# Side-chain preferences of a minibinder against a Methylophilaceae thioredoxin

The target was a thioredoxin from Methylophilaceae, possibly a single domain of the full protein. Its site combined a largely nonpolar stretch of β-strands with neighbouring helices and loops bearing aromatic and charged side chains.

Target sequence: MAITKLSQHNFKAVIESNPFVVIDFWAEWCEPCLIFSKTFENVASKHADIMFCTLDTETDPEIASYFNIEQIPCVLAIKNQIVIDGIVGVMPNTSLETSLQEWRDFDTTEINRHFAEKAE

The binder was a 68-residue miniprotein of four helices.

Starting sequence: NERLRRKRIQLFLQGGFLELWFGEISASEKAQDEMIEFYVEYFRKKMQRPFIQFIIRFYEEFLEELAQ

Predicted structure:
């Protein structure tokens, strides 16, 4: 499964088109981020139901700021356009796999319904 | 007040309404506040992860600033 590179130009479309998105926030100067990127790619190859993305915080600092990303590497989980979790720091494959399963089981239906009723 | 508007945008994006971030808003300020409140209360009870607790604290600080 290919990992999608996010920027301000595709961010909205990717999140609107994919019900389960997981984003690796990173930067080239961040050595722990470069190590974690390999773990992220490996795990991504095993989960076709999830849109795995990266966001280079040097190229798109405004997106990182809007999600309040203060430390990297950071993984953000978005389901049905709702931010449901974020994890800061390098984690091993097993920890990421565990988190993916918890996020997969998280139900956003009540939140999405409430927001649709208020946003008319 | 730009600081308060920025806080609202950040909370609204985390609640999933990306139009605010791109300058397209489909809800009144009152409706936005209600959406943010629902998001914060929902996650306060359902998840104890540090990232969500930070968002909740950020929202609570915002409310304290409004009360002043």
């Amino acid at each position: 499964m290919a990992i999608t590179k996010l920027s301000q130009h595709n961010f909205k479309a990717v999140i609107e088109s994919n019900p389960f998105v997981v984003i690796d926030f990173w930067a080239e100067w961040c050595e722990p981020c470069l190590i974690f990127s390999k773990t992220f790619e490996n795990v991504a190859s095993k989960h076709a139901d999830i849109m795995f993305c990266t966001l280079d915080t040097e190229t798109d600092p405004e997106i990182a700021s809007y999600f309040n990303i203060e430390q990297i590497p950071c993984v953000l989980a978005i389901k049905n356009q709702i931010v449901i979790d974020g994890i800061v720091g390098v984690m091993p494959n097993t920890s990421l796999e565990t988190s993916l399963q918890e996020w997969r089981d998280f139900d956003t239906t009540e939140i999405n319904r409430h927001f649709a009723e208020k946003a008319e | 007040n730009e600081r308060l508007r920025r806080k609202r945008i950040q909370l609204f994006l985390q609640g999933g309404f990306l139009e605010l971030w791109f300058g397209e808003i489909s809800a009144s300020e009152k409706a936005q506040d209600e959406m943010i409140e629902f998001y914060v209360e929902y996650f306060r009870k359902k998840m104890q992860r540090p990232f969500i607790q930070f968002i909740i604290r950020f929202y609570e600080e915002f409310l304290e600033e409004l009360a002043q």

All structures and effects on binding described here were computed, not measured. Each candidate was made from the best design so far and compared with it.

## 1. F54R

Phe54, in the binder's fourth helix, only grazed target Asn68. Replacing it with arginine had a positive predicted effect, and the mutation was kept. Arg54 formed a hydrogen bond to the backbone of target Asn68 and a salt bridge with target Glu70. A long cationic side chain probably suited this polar, acidic loop better than a phenyl ring.

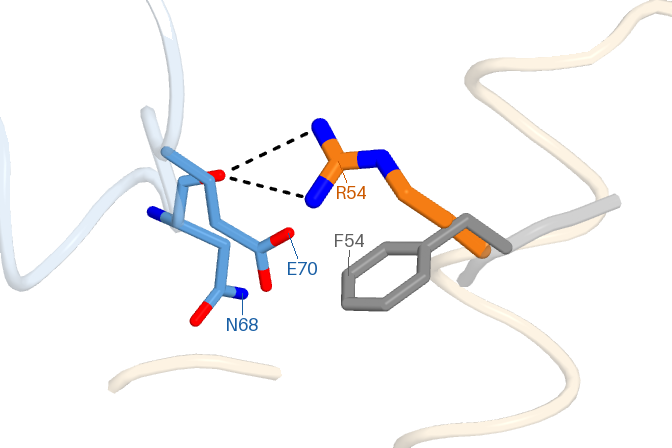
F54R beside target Asn68 and Glu70, with the old side chain in gray, the new one in orange and target residues in blue. Throughout, dashed lines are the polar contacts of just the one model drawn; a bond that most other predictions lack is treated as absent in the text.

## 2. F51L

In the same helix, binder Phe51 lay against the target's strands at Leu76, Val83, Asp85 and Gly86. The predicted effect of leucine was negative, so phenylalanine stayed. The complex could not be modelled reliably, leaving the new contacts unknown. Glycine leaves room on a strand surface, which a flat ring may cover better than a smaller, branched side chain.

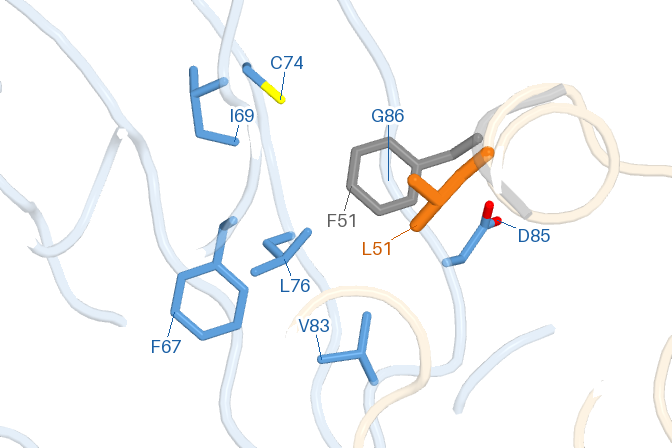
F51L with target residues including Leu76, Val83, Asp85 and Gly86.

## 3. W21F

Trp21, in the binder's second helix, contacted target Phe11, Ile63 and Tyr66. Phenylalanine was neutral in its predicted effect and was not adopted. The smaller ring retained only the contact with Tyr66, suggesting that the extra reach of tryptophan contributed little.

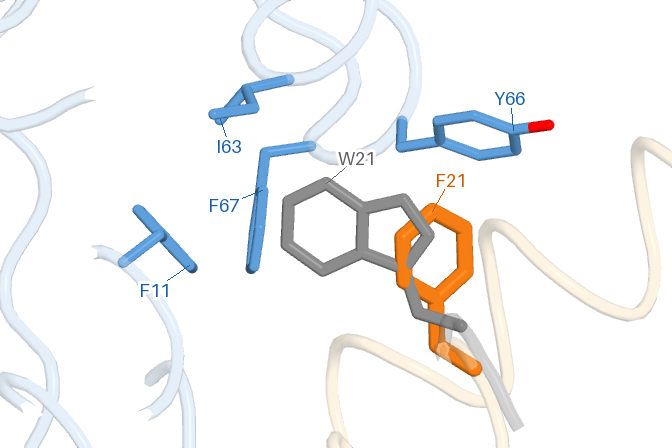
W21F with target Phe11, Ile63, Tyr66 and Phe67.

## 4. F51N

This candidate placed asparagine at binder position 51, where phenylalanine covered the strands around target Leu76 and Gly86. The mutation had a negative predicted effect and was discarded. No dependable binding geometry emerged, although a short polar amide would plausibly be a poor partner for this mostly nonpolar patch.

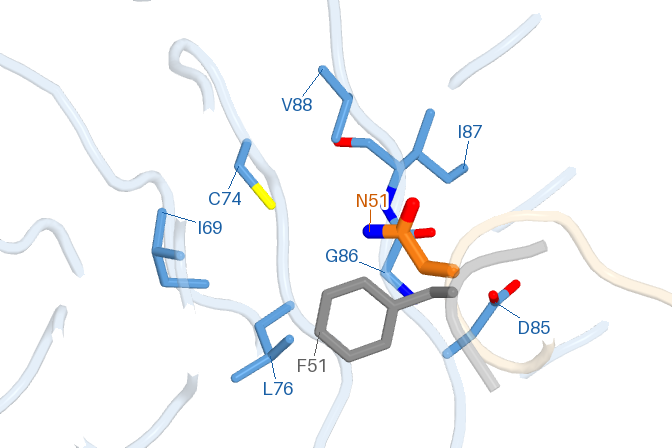
F51N with target residues including Ile69, Leu76, Asp85 and Gly86.

## 5. F43M

Phe43, in the binder's third helix, rested against target Ile82, Ile84 and Phe106. With methionine the predicted effect was positive, and this candidate became the best design so far. Met43 still met Ile84 and Phe106 but not Ile82, while binder Arg6 gained a salt bridge with target Glu62. A flexible hydrophobic chain may have fitted more easily than a rigid ring, though the contacts did not establish this.

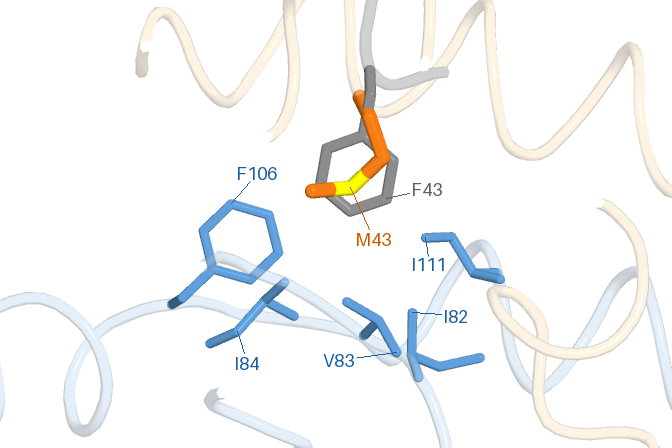
F43M with target residues including Ile82, Ile84 and Phe106.

## 6. E19D

Glu19, in the binder's second helix, made marginal contact with target Lys12. Shortening it to aspartate left the prediction essentially unchanged, and glutamate was retained. Asp19 formed a salt bridge with Lys12 but also lay near target Glu16, so attraction and repulsion may have cancelled.

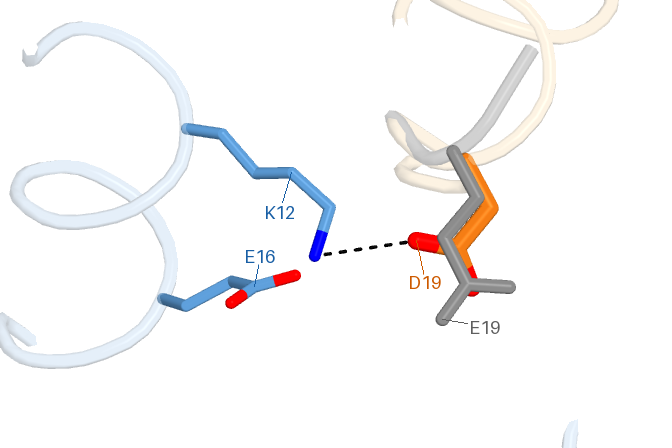
E19D with target Lys12 and Glu16.

## 7. F17L

Binder Phe17, in the loop after the first helix, leaned on target Phe115. The predicted effect of leucine was neutral, and it was not carried forward. Leu17 reached the same ring, suggesting that this contact did not require an aromatic partner.

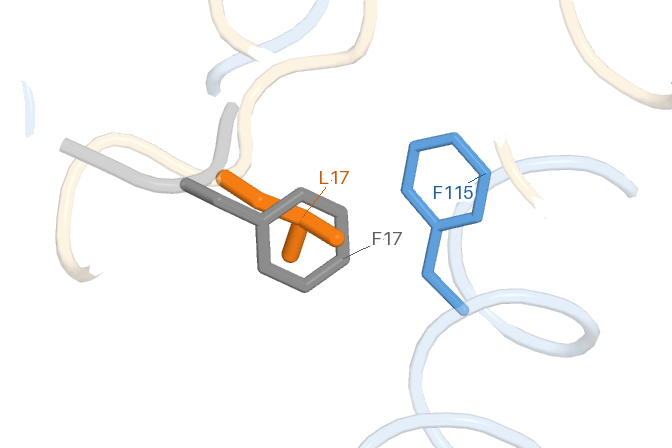
F17L with target Phe115.

## 8. F51R

Arginine replaced binder Phe51, which at this stage contacted target Leu76, Asp85 and Gly86. A negative effect was predicted, and the candidate was set aside. Arg51 still lay against Leu76 and Gly86 and formed a hydrogen bond to the backbone of target Phe67, but made no salt bridge with Asp85. Together with the leucine and asparagine results, this suggested that the patch favored a broad, uncharged ring.

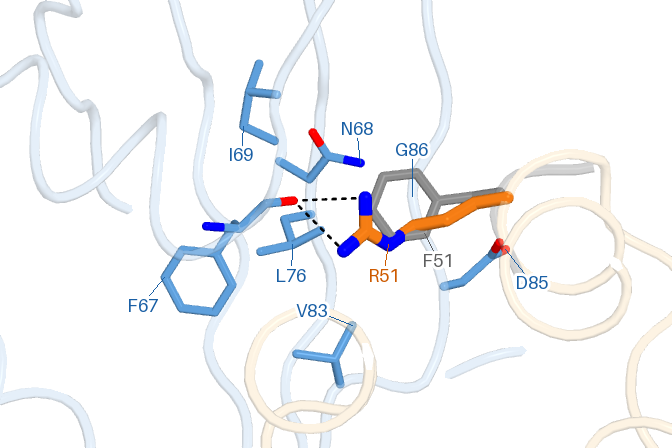
F51R with target residues including Phe67, Leu76, Asp85 and Gly86.

## 9. Q14E

Gln14, in the binder's first helix, packed against target Val83, and their backbones shared a hydrogen bond. For glutamate the predicted effect was negative, so glutamine remained. Glu14 only brushed target Phe67, Asn68 and Val83, and binder Arg6 lost its polar contacts with target Glu62, Ser65 and Tyr66. Since glutamine and glutamate are similar in shape, the added charge was the likely cause.

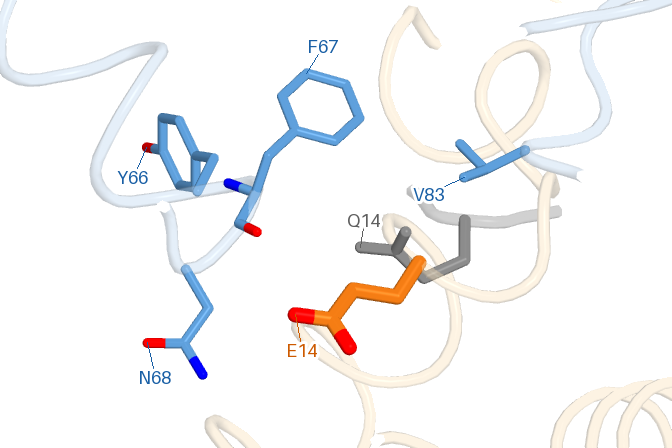
Q14E with target Tyr66, Phe67, Asn68 and Val83.

## 10. G15M/W21L

Gly15, in the binder's first helix, scarcely reached target Gln81, Ile82 and Phe115, while binder Trp21 contacted target Phe11, Ile63 and Tyr66. The pair of mutations had a positive predicted effect, and both were carried forward.

Met15 packed against Phe115 and formed a backbone-to-backbone hydrogen bond with target Val83. Leu21 kept the Tyr66 contact, and binder Gln14 now engaged target Tyr66 and Asn68. Methionine may have filled space that glycine left empty while also steadying the helix, but neither mutation was tested alone.

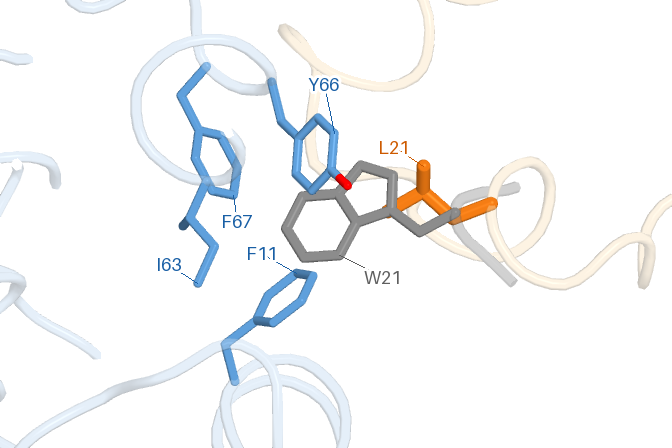
W21L with target Phe11, Ile63, Tyr66 and Phe67.

## 11. L13A/F22Y/R49S

In the binder's first two helices, Leu13 touched target Tyr66 and Phe22 touched target Lys12. Binder Arg49, in the loop before the fourth helix, formed salt bridges with target Asp85 and Glu102. The combined predicted effect was neutral, and the candidate was not adopted.

Ala13 and Tyr22 kept the same partners, while Ser49 replaced the salt bridges with a hydrogen bond to Asp85. These positions appeared tolerant, although opposing effects could have been hidden in the combination.

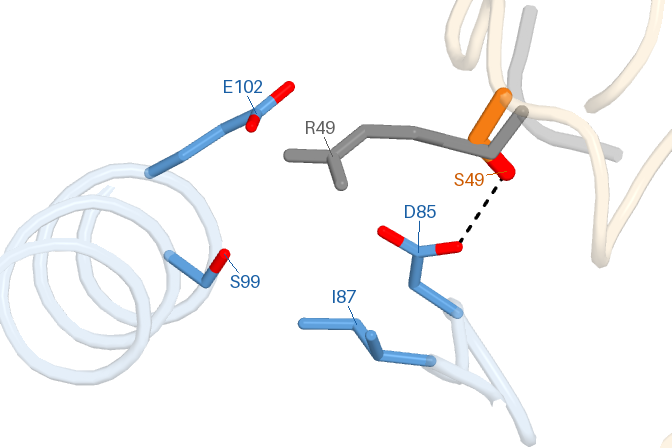
R49S with target Asp85, Ile87, Ser99 and Glu102.

## 12. L13R/L20A/R49S

Binder Leu13, against target Tyr66, and binder Arg49, paired with target Asp85 and Glu102, were mutated again. They were joined by Leu20 of the binder's second helix, which had no persistent target contact. The predicted effect was strongly positive, and all three mutations were kept.

Arg13 lay against Tyr66, Ala20 stayed clear of the target, and Ser49 formed a hydrogen bond to Asp85. Binder Leu18 gained contacts with target Glu16 and Gln81. Because R49S also occurred in the neutral candidate 11, the gain may have involved arginine's attraction to an aromatic face or a resettling of the second helix. No single mutation could be credited.

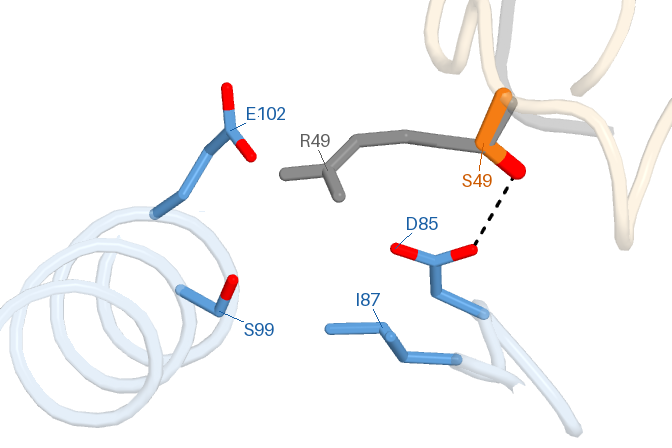
R49S beside target Asp85, Ile87, Ser99 and Glu102.

## 13. L18V

Leu18, in the binder's second helix, sat against target Ile15, Glu16 and Gln81. Valine made no appreciable difference to the prediction, and leucine stayed. Val18 contacted target Lys12 and Ile15, so nonpolar contact with Ile15, available to either side chain, may have been sufficient.

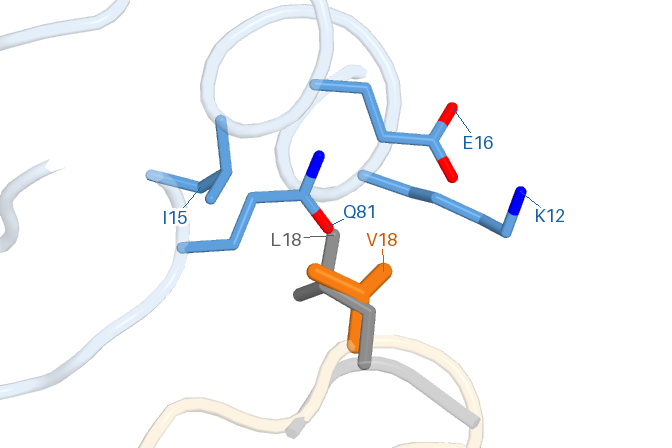
L18V with target Lys12, Ile15, Glu16 and Gln81.

## 14. M15R/F17K

Binder Met15 and Phe17 both rested on target Phe115, and the Met15 backbone was hydrogen-bonded to that of target Val83. Making both positions cationic had a strongly negative predicted effect, and the candidate was rejected.

Arg15 had no lasting contact with the target, Lys17 merely skimmed target Tyr66 and Asn68, and binder Gln14 and Leu18 also lost contacts. Burying charge against Phe115 was probably costly enough to displace this segment, though the share of each mutation was unresolved.

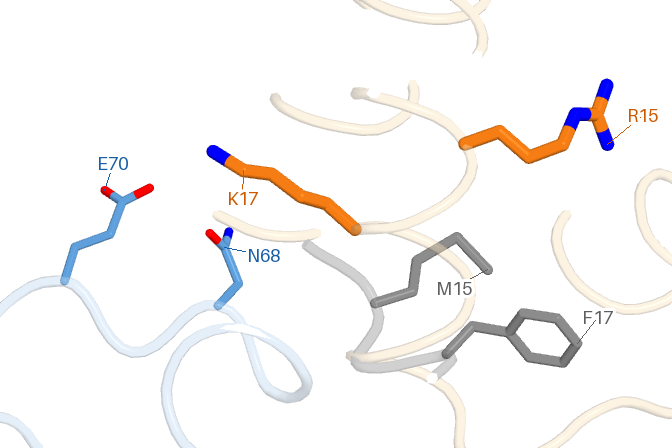
M15R/F17K with target Asn68 and Glu70, the old binder superposed on the new pose.

## 15. Y42F

Tyr42, in the binder's third helix, packed against target Phe106, Glu110 and Ile111 and formed a hydrogen bond to the backbone of target Asp107. Removing its hydroxyl had a neutral predicted effect, and tyrosine was retained. Phe42 preserved the packing without the hydrogen bond, suggesting that the ring supplied most of this position's contribution.

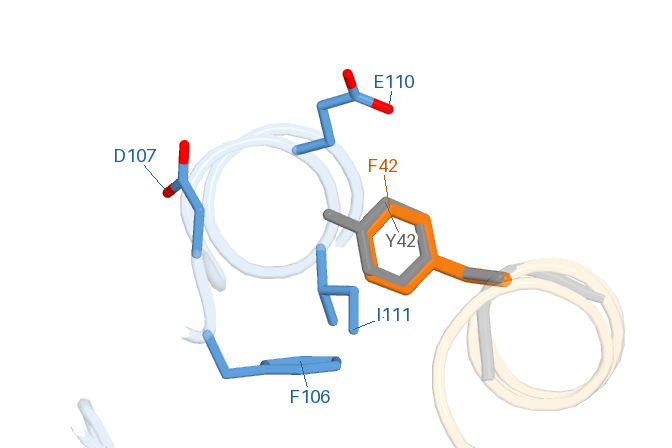
Y42F with target Phe106, Asp107, Glu110 and Ile111.

## 16. Q14E/F17L/R54K

Binder Gln14 touched target Asn68, binder Phe17 met target Phe115, and binder Arg54 engaged the target's Asn68 backbone and Glu70. The predicted effect of mutating all three was strongly negative, leaving the best design so far unchanged.

Glu14 had no stable target contact, and Leu17 left Phe115, instead forming a hydrogen bond through its backbone to target Tyr66. Lys54 kept the salt bridge but lost the bond to Asn68. Q14E was a likely contributor, having been unfavorable alone where F17L was neutral, but those comparisons used an earlier design and R54K was never isolated.

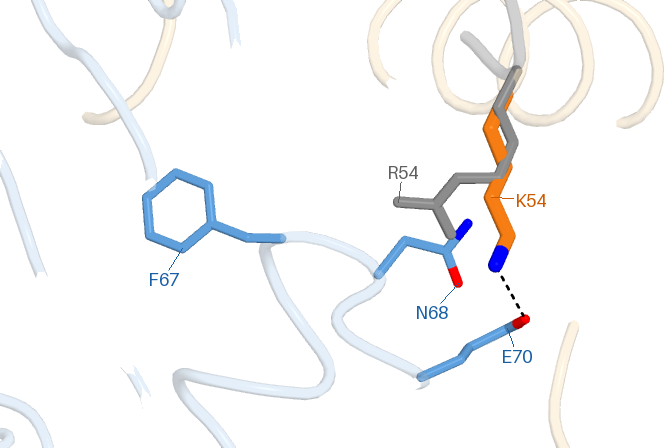
R54K with target Phe67, Asn68 and Glu70.

## 17. M35S/M43I/K46M

Along the binder's third helix, Met35 contacted target Phe115 and Lys118, Met43 contacted target Ile84 and Phe106, and Lys46 also lay against Phe106. A strongly negative effect was predicted, and none of the mutations was kept.

Ser35 retained Phe115 but not Lys118, while Ile43 and Met46 kept their predecessors' partners. Binder Tyr39, Phe51 and Ile52 lost contact with target Phe115, Ile69 and Ile84, respectively. Serine offers less nonpolar surface than methionine, and β-branched isoleucine is less adaptable, so either may have loosened the fit. The three mutations could not be separated.

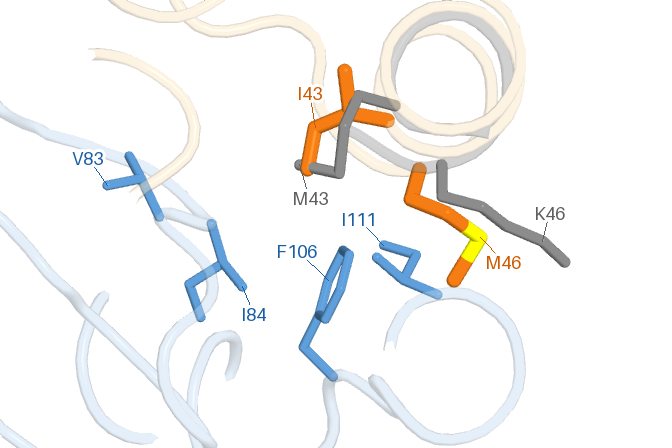
M43I/K46M with target Val83, Ile84, Phe106 and Ile111.

## The best design and the target's preferences

Candidate 12 was the best design overall. It carried L13R/G15M/L20A/W21L/F43M/R49S/F54R, whose joint predicted effect relative to the start was strongly positive, and its interface was modelled with confidence.

Final sequence: NERLRRKRIQLFRQMGFLEALFGEISASEKAQDEMIEFYVEYMRKKMQSPFIQRIIRFYEEFLEELAQ

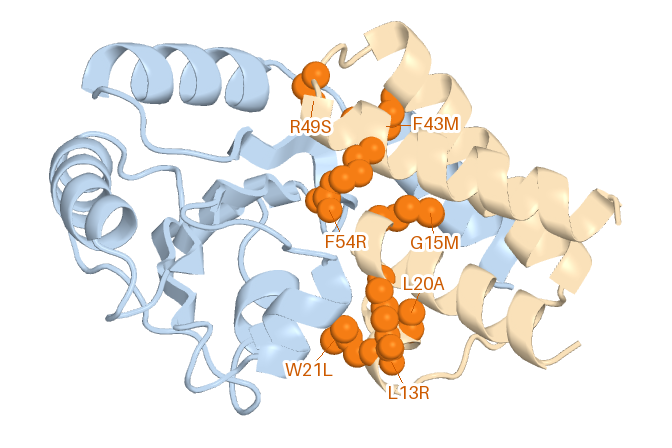
The final complex, with the target in pale blue, the binder in pale orange and side chains that differ from the start as orange spheres.

The predictions favored a broad hydrophobic interface with polar contacts at its edges. Over target Leu76 and Gly86, binder position 51 did best with phenylalanine. Against target Ile84 and Phe106, flexible methionine was preferred to phenylalanine at binder position 43, while either tyrosine or phenylalanine served at 42. Target Phe115 was covered by the largely nonpolar binder residues Met15, Phe17, Met35 and Tyr39, with leucine tolerated as a single change at 17.

Around this core, the predictions favored arginine at binder position 54, facing target Asn68 and Glu70, and uncharged glutamine at 14. Binder Arg13 and Leu21 against target Tyr66, and binder Ser49 beside target Asp85, were supported only in combination with other mutations. The changes to avoid in the binder, according to the predictions, were smaller or charged replacements for Phe51, glutamate at 14, paired positive charges at 15 and 17, and the combination M35S/M43I/K46M along the third helix.